# Nanobody side chains at the surface of YajD

The target is the putative HNH nuclease YajD from Bacillota, possibly a single domain of it: MKIVKAFYKTTRWLKKRERILRRDEYLCQECKRFGKSTTAQTVHHIHPLEDHPEYGYENWNLISLCNPCHGSMHDRTTDELTEIGKRWKERASPPLVENSN

The starting binder is a nanobody: QVQLVESGGGLVQAGDSLRLSCAASGLISRLFEMGWFRQAPGREREFVASITVRNGSTYGTDSVKGRFAISRDNAKNTMYLQMNSLKPEDTAVYYCAADLPNSTSAGFDYWGQGTQVTVSS

Predicted starting complex, target first:
């Protein structure tokens, strides 16, 4: 059993997921960048959870995505970030963050 | 705060070229991405093209592929949209937009007032 599966079942995560969806107006943020309104289906960790578990609940590290855009963040064979995923990661570099709105 | 000022719009004939400019000023040190959107009457605002500030990576919508080119002059903090082979369907108000990343926002937060491009046949 991978630690990642257990993380997504916790009450803490389910509450955080709902907060992020509300922040994002239940819209896919990648589609929104291109002026499209697409319902979000998941909340994505920009910096992957397995690489940075300490960012797992940080608002700046979380975005709502539709399933197609979520699938485009990682290469399906290697699990490496795609150029699209790397772009989000570059945008979301962590500062010393006191405010998690 | 960021101010965006577009210029270069106008009335042209089909087949002509125009170059739009968008000058960014204000608190632009964290500027991540700039982009062009357009809105024709009775239509939703649509994405045209964007460019990242740091590495110059570009993105563009299929309808302008091969005809429009986005670029940026880092020294002048000015983004350009070179529009070639213009068609009447390109008639719209073109908006410059900018993204400054923060923990509570995605997408473009700052917008210019727009510049009209009219392409007659």
């Amino acid at each position: 059993m991978k630690i990642v599966k257990a993380f997504y079942k916790t009450t803490r995560w389910l509450k955080k997921r709902e907060r992020i969806l509300r922040r994002d107006e239940y819209l896919c943020q990648e589609c929104k960048r291109f002026g499209k309104s697409t319902t979000a289906q998941t909340v994505h960790h920009i910096h992957p959870l397995e690489d940075h578990p300490e960012y797992g609940y940080e608002n700046w590290n979380l975005i709502s995505l539709c399933n197609p855009c979520h699938g485009s963040m990682h290469d399906r064979t290697t699990d490496e970030l795609t150029e699209i995923g790397k772009r989000w990661k570059e945008r979301a570099s962590p500062p010393l963050v006191e405010n998690s709105n | 705060q960021v101010q965006l000022v577009e210029s270069g719009g106008g009335l042209v004939q089909a087949g002509d070229s125009l170059r739009l400019s968008c000058a960014a000023s204000g608190l632009i040190s964290r500027l991540f991405e700039m982009g062009w959107f357009r809105q024709a009457p009775g239509r939703e605002r649509e994405f045209v093209a964007s460019i990242t500030v740091r590495n110059g990576s570009t993105y563009g919508t299929d309808s302008v592929k091969g005809r429009f080119a986005i670029s940026r002059d880092n020294a002048k903090n000015t983004m350009y949209l070179q529009m070639n082979s213009l068609k009447p369907e390109d008639t719209a108000v073109y908006y410059c937009a900018a993204d400054l990343p923060n923990s509570t926002s995605a997408g473009f937060d700052y917008w210019g007032q727009g510049t009209q491009v009219t392409v007659s046949s």

Residues are numbered sequentially along each chain, without an antibody numbering scheme. The site is largely helical and rich in arginine. Binder Phe32 rests against target Arg87, Glu90 and Arg91, while binder Glu33 and Asp99 form salt bridges to target arginines. The binder's CDR3 loop reaches target Gln29, Trp88 and Arg91, and its framework residue Phe47 meets target Phe34.

All structures and changes in binding described here are computed, and none is measured. Each design alters two binder residues and is compared with the baseline, the best design up to that point.

## 1. Positions 99 and 107

Glutamate in place of Asp99, with tyrosine in place of Gly107, is predicted to be very harmful. Asp99 pairs with target Arg91, which Gly107 only grazes, but the variant has no reliable pose. Since glutamate keeps the charge, its extra length or the tyrosine's bulk may be responsible.

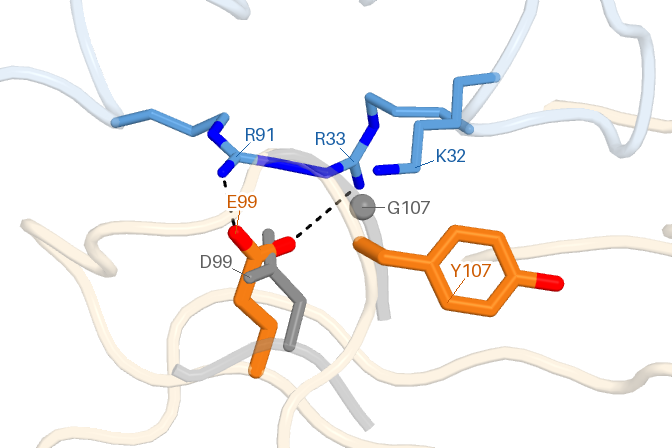
Glu99 and Tyr107 near target Arg33 and Arg91, with old side chains in gray, new ones in orange and target residues in blue. Here and below, any dashes link polar atoms that lie close in one sampled model; some don't hold up in repeat predictions, and the text doesn't count them.

## 2. Positions 32 and 101

With tyrosine in place of Phe32 and aspartate in place of Pro101, the design comes out far behind in the prediction. Both original rings lie against target Arg91, and no convincing complex forms without them. Added polarity may suit these packing positions poorly.

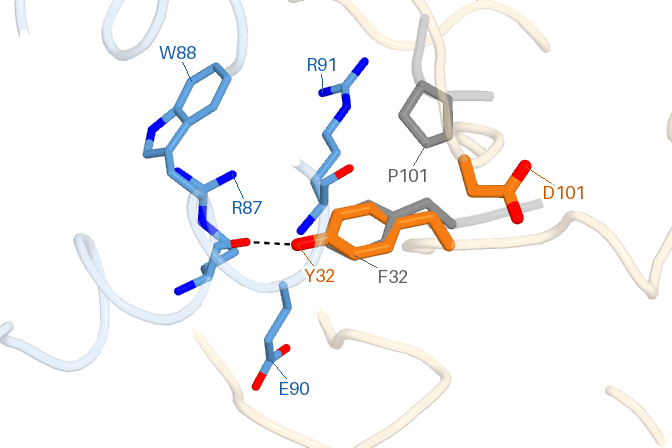
Tyr32 and Asp101 with target Arg87, Glu90 and Arg91.

## 3. Positions 103 and 106

Leucine in place of Ser103 and aspartate in place of Ala106 are together predicted to be strongly harmful. Ser103 is peripheral, whereas Ala106 nestles against target Gln29 and Trp88, where a carboxylate may fit badly. The new pose is too uncertain to check this.

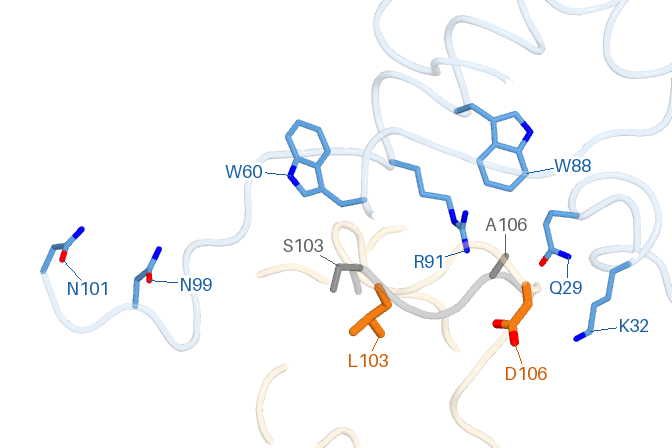
Leu103 and Asp106 with target Gln29, Trp60 and Trp88.

## 4. Positions 52 and 107

Tyrosine in place of Thr52, with serine in place of Gly107, falls far behind in the prediction. Thr52 has no persistent target contact and Gly107 only a marginal one, so the contacts do not explain why the pose becomes unreliable.

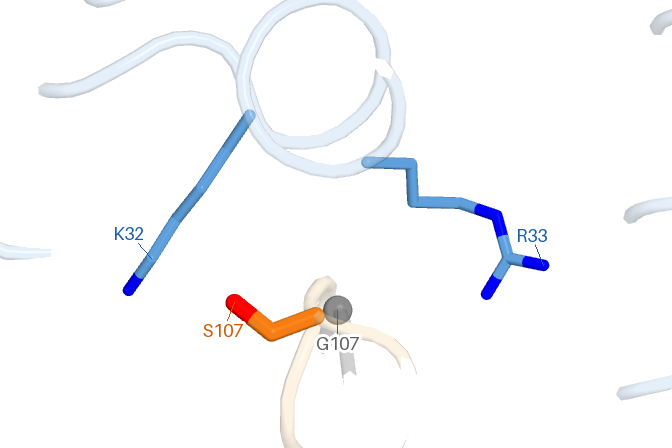
Ser107 beside target Lys32 and Arg33.

## 5. Positions 33 and 108

Glutamine in place of Glu33 and leucine in place of Phe108 are predicted to do great harm. Glu33 bridges target Arg33 and Arg87, while Phe108 just brushes target Arg33. A neutral amide cannot form salt bridges, which plausibly contributes to the lack of a settled pose.

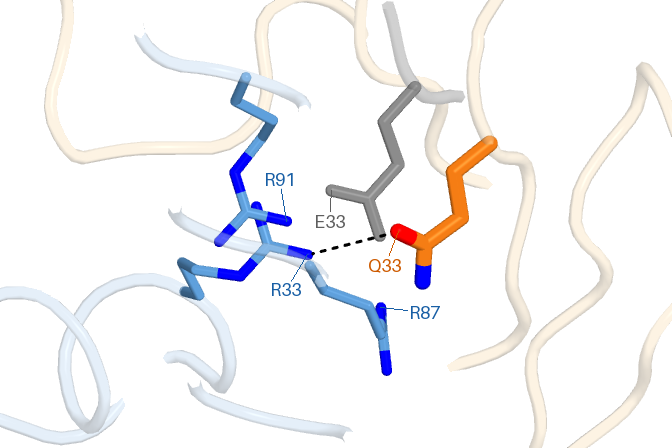
Gln33 among target Arg33, Arg87 and Arg91.

## 6. Positions 59 and 106

The design with glutamate in place of Tyr59 and glutamine in place of Ala106 comes out far behind in the prediction, without a dependable pose. Tyr59 offers target Arg87 an aromatic face that glutamate lacks, and glutamine may crowd the space by target Gln29 and Trp88.

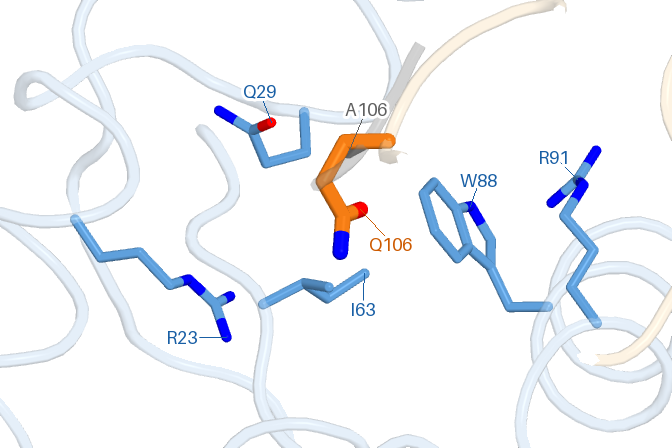
Gln106 near target Gln29, Trp88 and Arg91.

## 7. Positions 33 and 101

Tyrosine in place of Glu33, with glutamate in place of Pro101, is predicted to be severely harmful. The acid serving target Arg33 and Arg87 disappears, as does the proline against target Arg91, and the binder cannot be placed confidently. Charge at one position apparently cannot stand in for charge at the other.

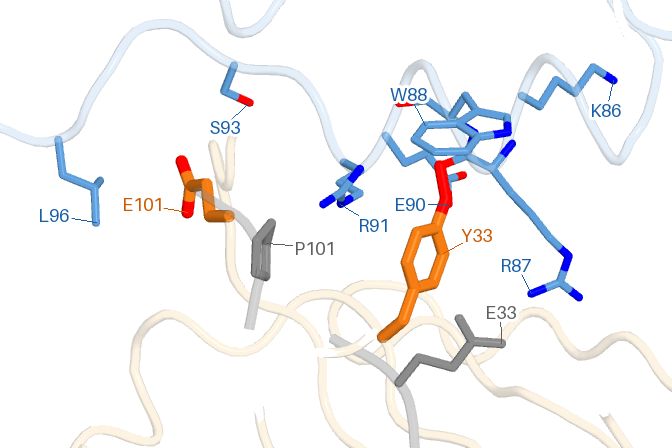
Tyr33 and Glu101 with target Arg87, Glu90 and Arg91.

## 8. Positions 99 and 102

Threonine in place of Asp99 and lysine in place of Asn102 leave the design far behind in the prediction. The changes remove the acid paired with target Arg91 and put a positive charge where Asn102 skims that arginine. Repulsion is conceivable, though no trustworthy pose shows it.

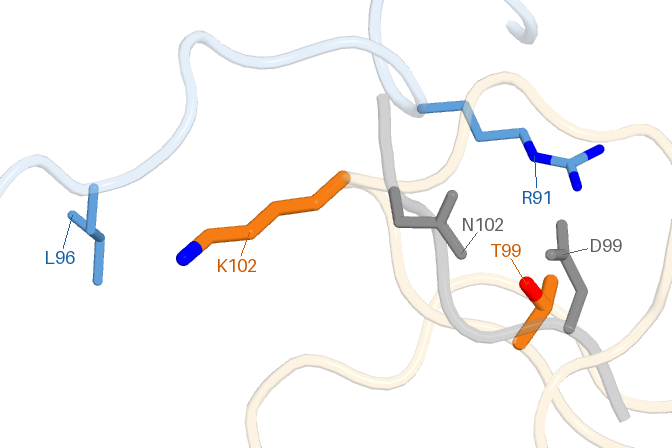
Thr99 and Lys102 near target Arg91 and Leu96.

## 9. Positions 52 and 99

Serine in place of Thr52, with methionine in place of Asp99, is predicted to be highly harmful. The pose is again unresolved. Because Thr52 makes no lasting target contact, the likelier cause is methionine's inability to pair with the charge of target Arg91.

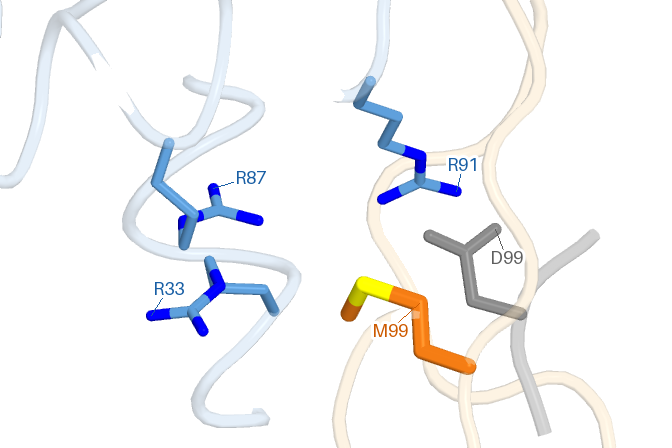
Met99 among target Arg33, Arg87 and Arg91.

## 10. Positions 32 and 102

Tryptophan in place of both Phe32 and Asn102 comes out far behind in the prediction, with no credible complex. Both original residues border target Arg91, the phenylalanine closely and the asparagine loosely, and either larger ring may exceed the room available.

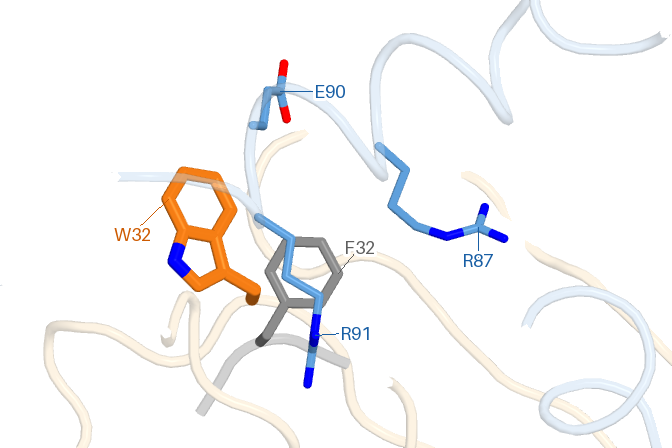
Trp32 beside target Arg87, Glu90 and Arg91.

## 11. Positions 32 and 59

Aspartate in place of Phe32 and glutamate in place of Tyr59 are predicted to be very harmful. Both aromatic rings that cover target Arg87 are removed, and no firm pose emerges. Complementary charge seems a poor substitute for that packing.

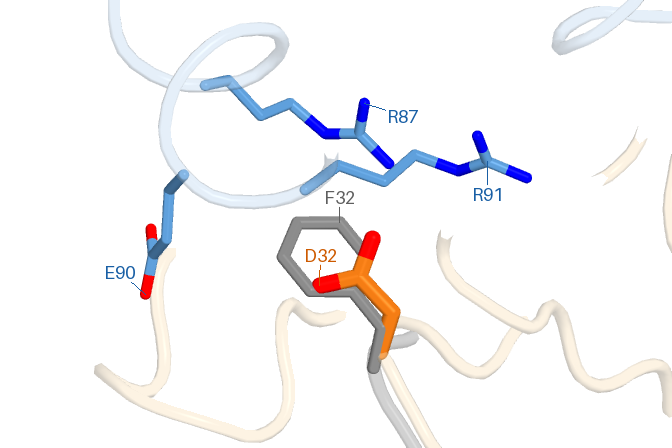
Asp32, laid onto the baseline pose, with target Arg87, Glu90 and Arg91.

## 12. Positions 54 and 103

Lysine in place of Arg54, with asparagine in place of Ser103, is predicted to be harmless, finishing about level. Lys54 grazes target Glu90 as arginine does, and Asn103 stays in light contact with target Arg23 and Trp60. These conservative changes at the rim are not kept, so the starting design remains the baseline.

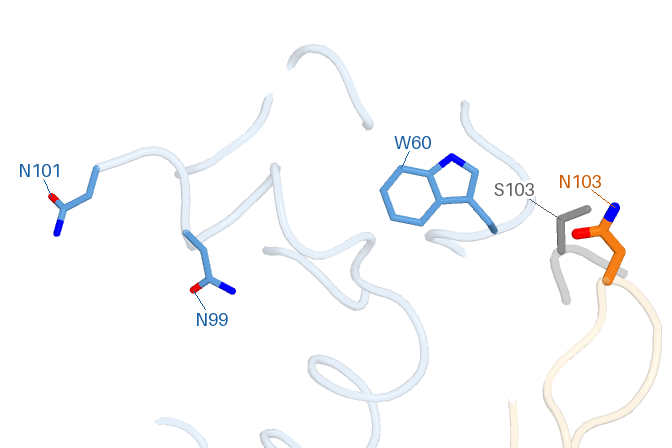
Asn103 near target Trp60, Asn99 and Asn101.

## 13. Positions 52 and 105

With isoleucine in place of Thr52 and tryptophan in place of Ser105, the design drops far behind in the prediction and lacks a reliable pose. Thr52 has no stable target partner, but the backbone of Ser105 hydrogen-bonds to target Arg91, an approach that a large indole may obstruct.

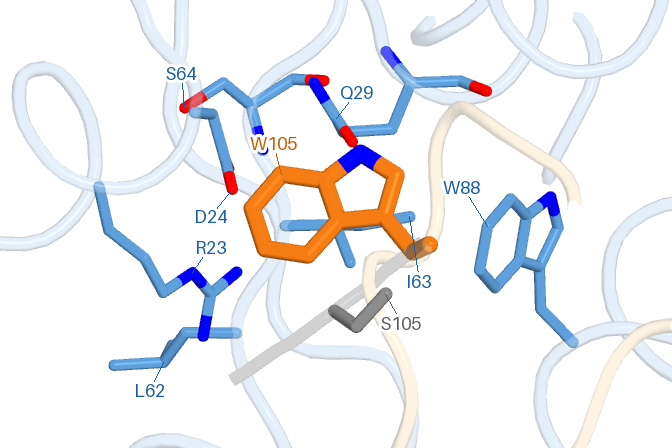
Trp105, laid onto the baseline pose, near target Arg23, Gln29 and Trp88.

## 14. Positions 101 and 108

Isoleucine in place of Pro101, with tryptophan in place of Phe108, is predicted to be helpful. Ile101 keeps the packing on target Arg91, and Trp108 still only brushes target Arg33. The gains appear at binder Asn102, which now hydrogen-bonds to the backbones of target Arg91 and Ser93 and leans on target Ala92. Releasing proline's constraint may let the loop settle closer, though neither change is isolated. Both enter the baseline.

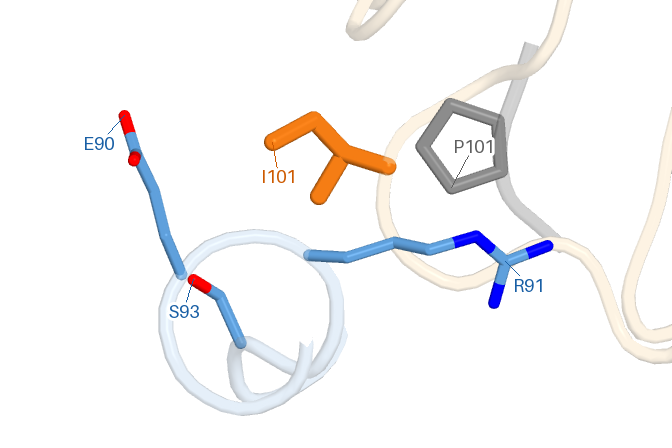
Ile101 with target Glu90, Arg91 and Ser93.

## 15. Positions 50 and 99

Glycine in place of Ser50 and tyrosine in place of Asp99 come out behind in the prediction. Position 50 loses a faint contact with target Arg33. Tyr99 stacks against target Arg91 but forfeits the salt bridges that Asp99 now makes to target Arg87 and Arg91. Binder Glu33 switches from target Arg87 to Arg91, and binder Phe32 also leaves Arg87, suggesting a disturbed arginine network.

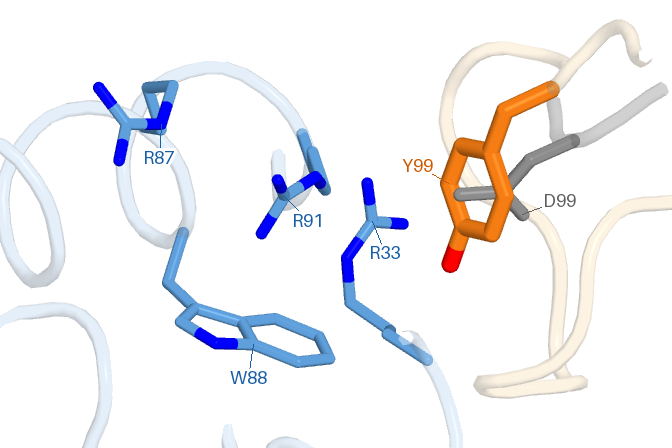
Tyr99 among target Arg33, Arg87, Trp88 and Arg91.

## 16. Positions 54 and 100

Glutamate in place of both Arg54 and Leu100 is predicted to be harmful. In this baseline Arg54 forms a salt bridge with target Glu90, and reversing its charge removes the contact, probably through repulsion. Glu100, like leucine, hardly reaches target Arg91. New contacts at target Arg33 and Phe34 apparently fail to offset losses at target Arg23, Arg87 and Ala92. The baseline stands.

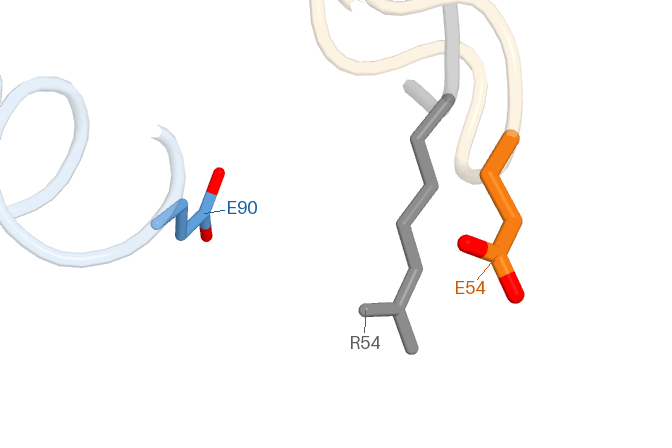
Glu54 and target Glu90.

## 17. Positions 102 and 106

Glycine in place of both Asn102 and Ala106 comes out ahead in the prediction. Gly102 gives up contacts with target Ala92 and Ser93 but retains the backbone hydrogen bond to target Arg91. Gly106 trades packing on target Gln29 for a hydrogen bond from its own backbone. Binder Asp99 gains a salt bridge to target Arg33, and binder Thr104 exchanges a bond to target Arg23 for packing on target Trp60. Glycine's flexibility may permit this closer fit, and both changes are carried forward.

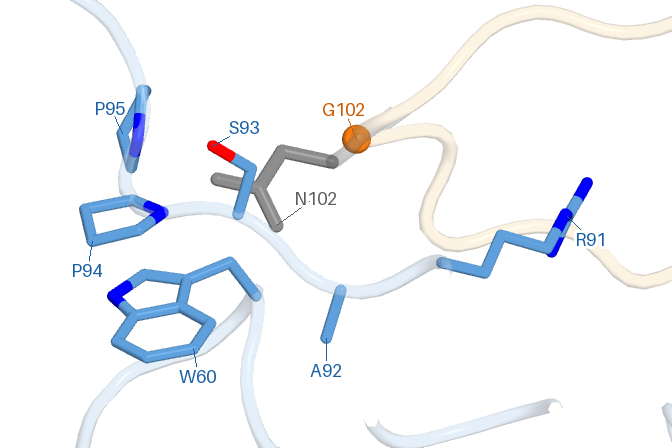
Gly102 near target Arg91, Ala92 and Ser93.

## 18. Positions 104 and 107

Glutamate in place of Thr104, with lysine in place of Gly107, is predicted to be helpful. The longer Glu104 extends packing from target Trp60 to target Asn59. Where glycine makes only glancing contacts, Lys107 hydrogen-bonds through its backbone to target Arg33 and Arg91. Any benefit there may therefore reflect loop shape more than charge. The pair joins the baseline.

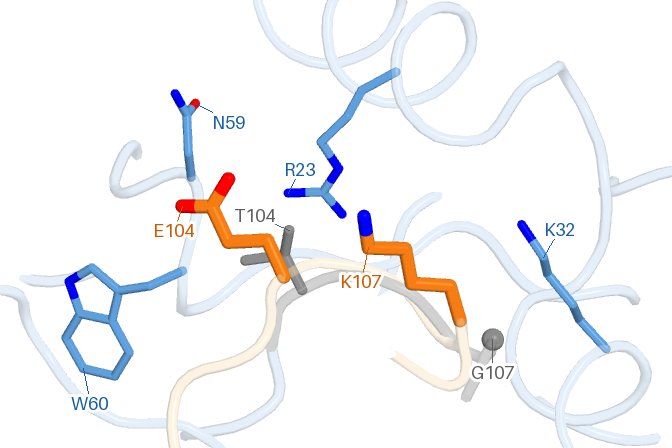
Glu104 and Lys107 with target Arg23, Lys32, Asn59 and Trp60.

## 19. Positions 32 and 103

Histidine in place of Phe32 and arginine in place of Ser103 come out behind in the prediction. Arg103 preserves serine's backbone bond to target Arg91, but His32 packs only on that arginine, losing target Arg87 and Glu90. The smaller, more polar ring probably covers the helix less well. Neither change is kept.

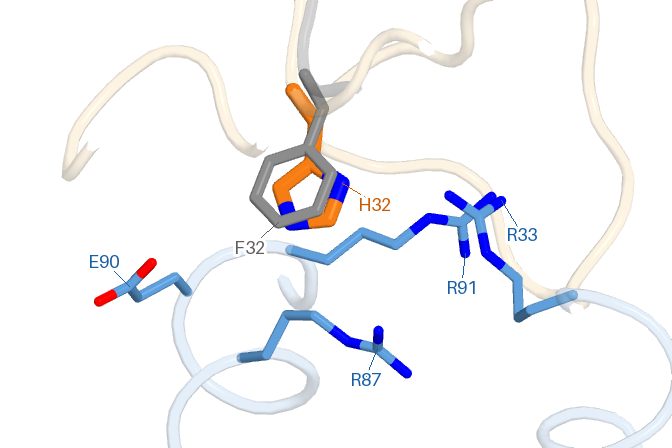
His32 with target Arg87, Glu90 and Arg91.

## What the target asks of a binder

The best is design 18, which carries Ile101, Gly102, Glu104, Gly106, Lys107 and Trp108 and comes out far ahead of the start in the prediction, with a confidently modelled interface.

Its sequence is: QVQLVESGGGLVQAGDSLRLSCAASGLISRLFEMGWFRQAPGREREFVASITVRNGSTYGTDSVKGRFAISRDNAKNTMYLQMNSLKPEDTAVYYCAADLIGSESGKWDYWGQGTQVTVSS

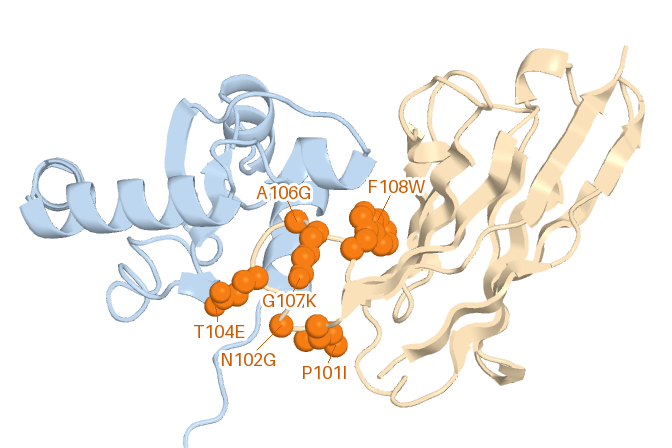
The final complex, with the target in pale blue, the binder in pale orange and side chains that differ from the start as orange spheres.

The predictions favor a binder organized around target Arg33, Arg87 and Arg91. Binder Glu33 and Asp99 supply the acids, both pairing with target Arg33 and the aspartate also with target Arg91. Binder Phe32 and Tyr59 supply aromatic packing on target Arg87, and binder Phe47 covers target Phe34.

CDR3 contributes mainly through its backbone. Binder positions 102, 103, 105 and 107 hydrogen-bond to target Arg91, while 106 and 107 bond to target Arg33. The favored loop has hydrophobic isoleucine at 101, glycines at 102 and 106, a small residue at 105 and lysine at 107. Its Glu104 lies against target Asn59 and Trp60, and its Trp108 both packs on target Arg33 and bonds to that residue's backbone.

Because every change comes paired, individual preferences remain inferences. The predictions argue against replacing binder residues 32, 33, 59 or 99, against enlarging 102, 105 or 106, and against acids at 54 or 101. Even on this arginine-rich surface, they favor precisely placed acids and a close-fitting backbone over simply adding negative charge.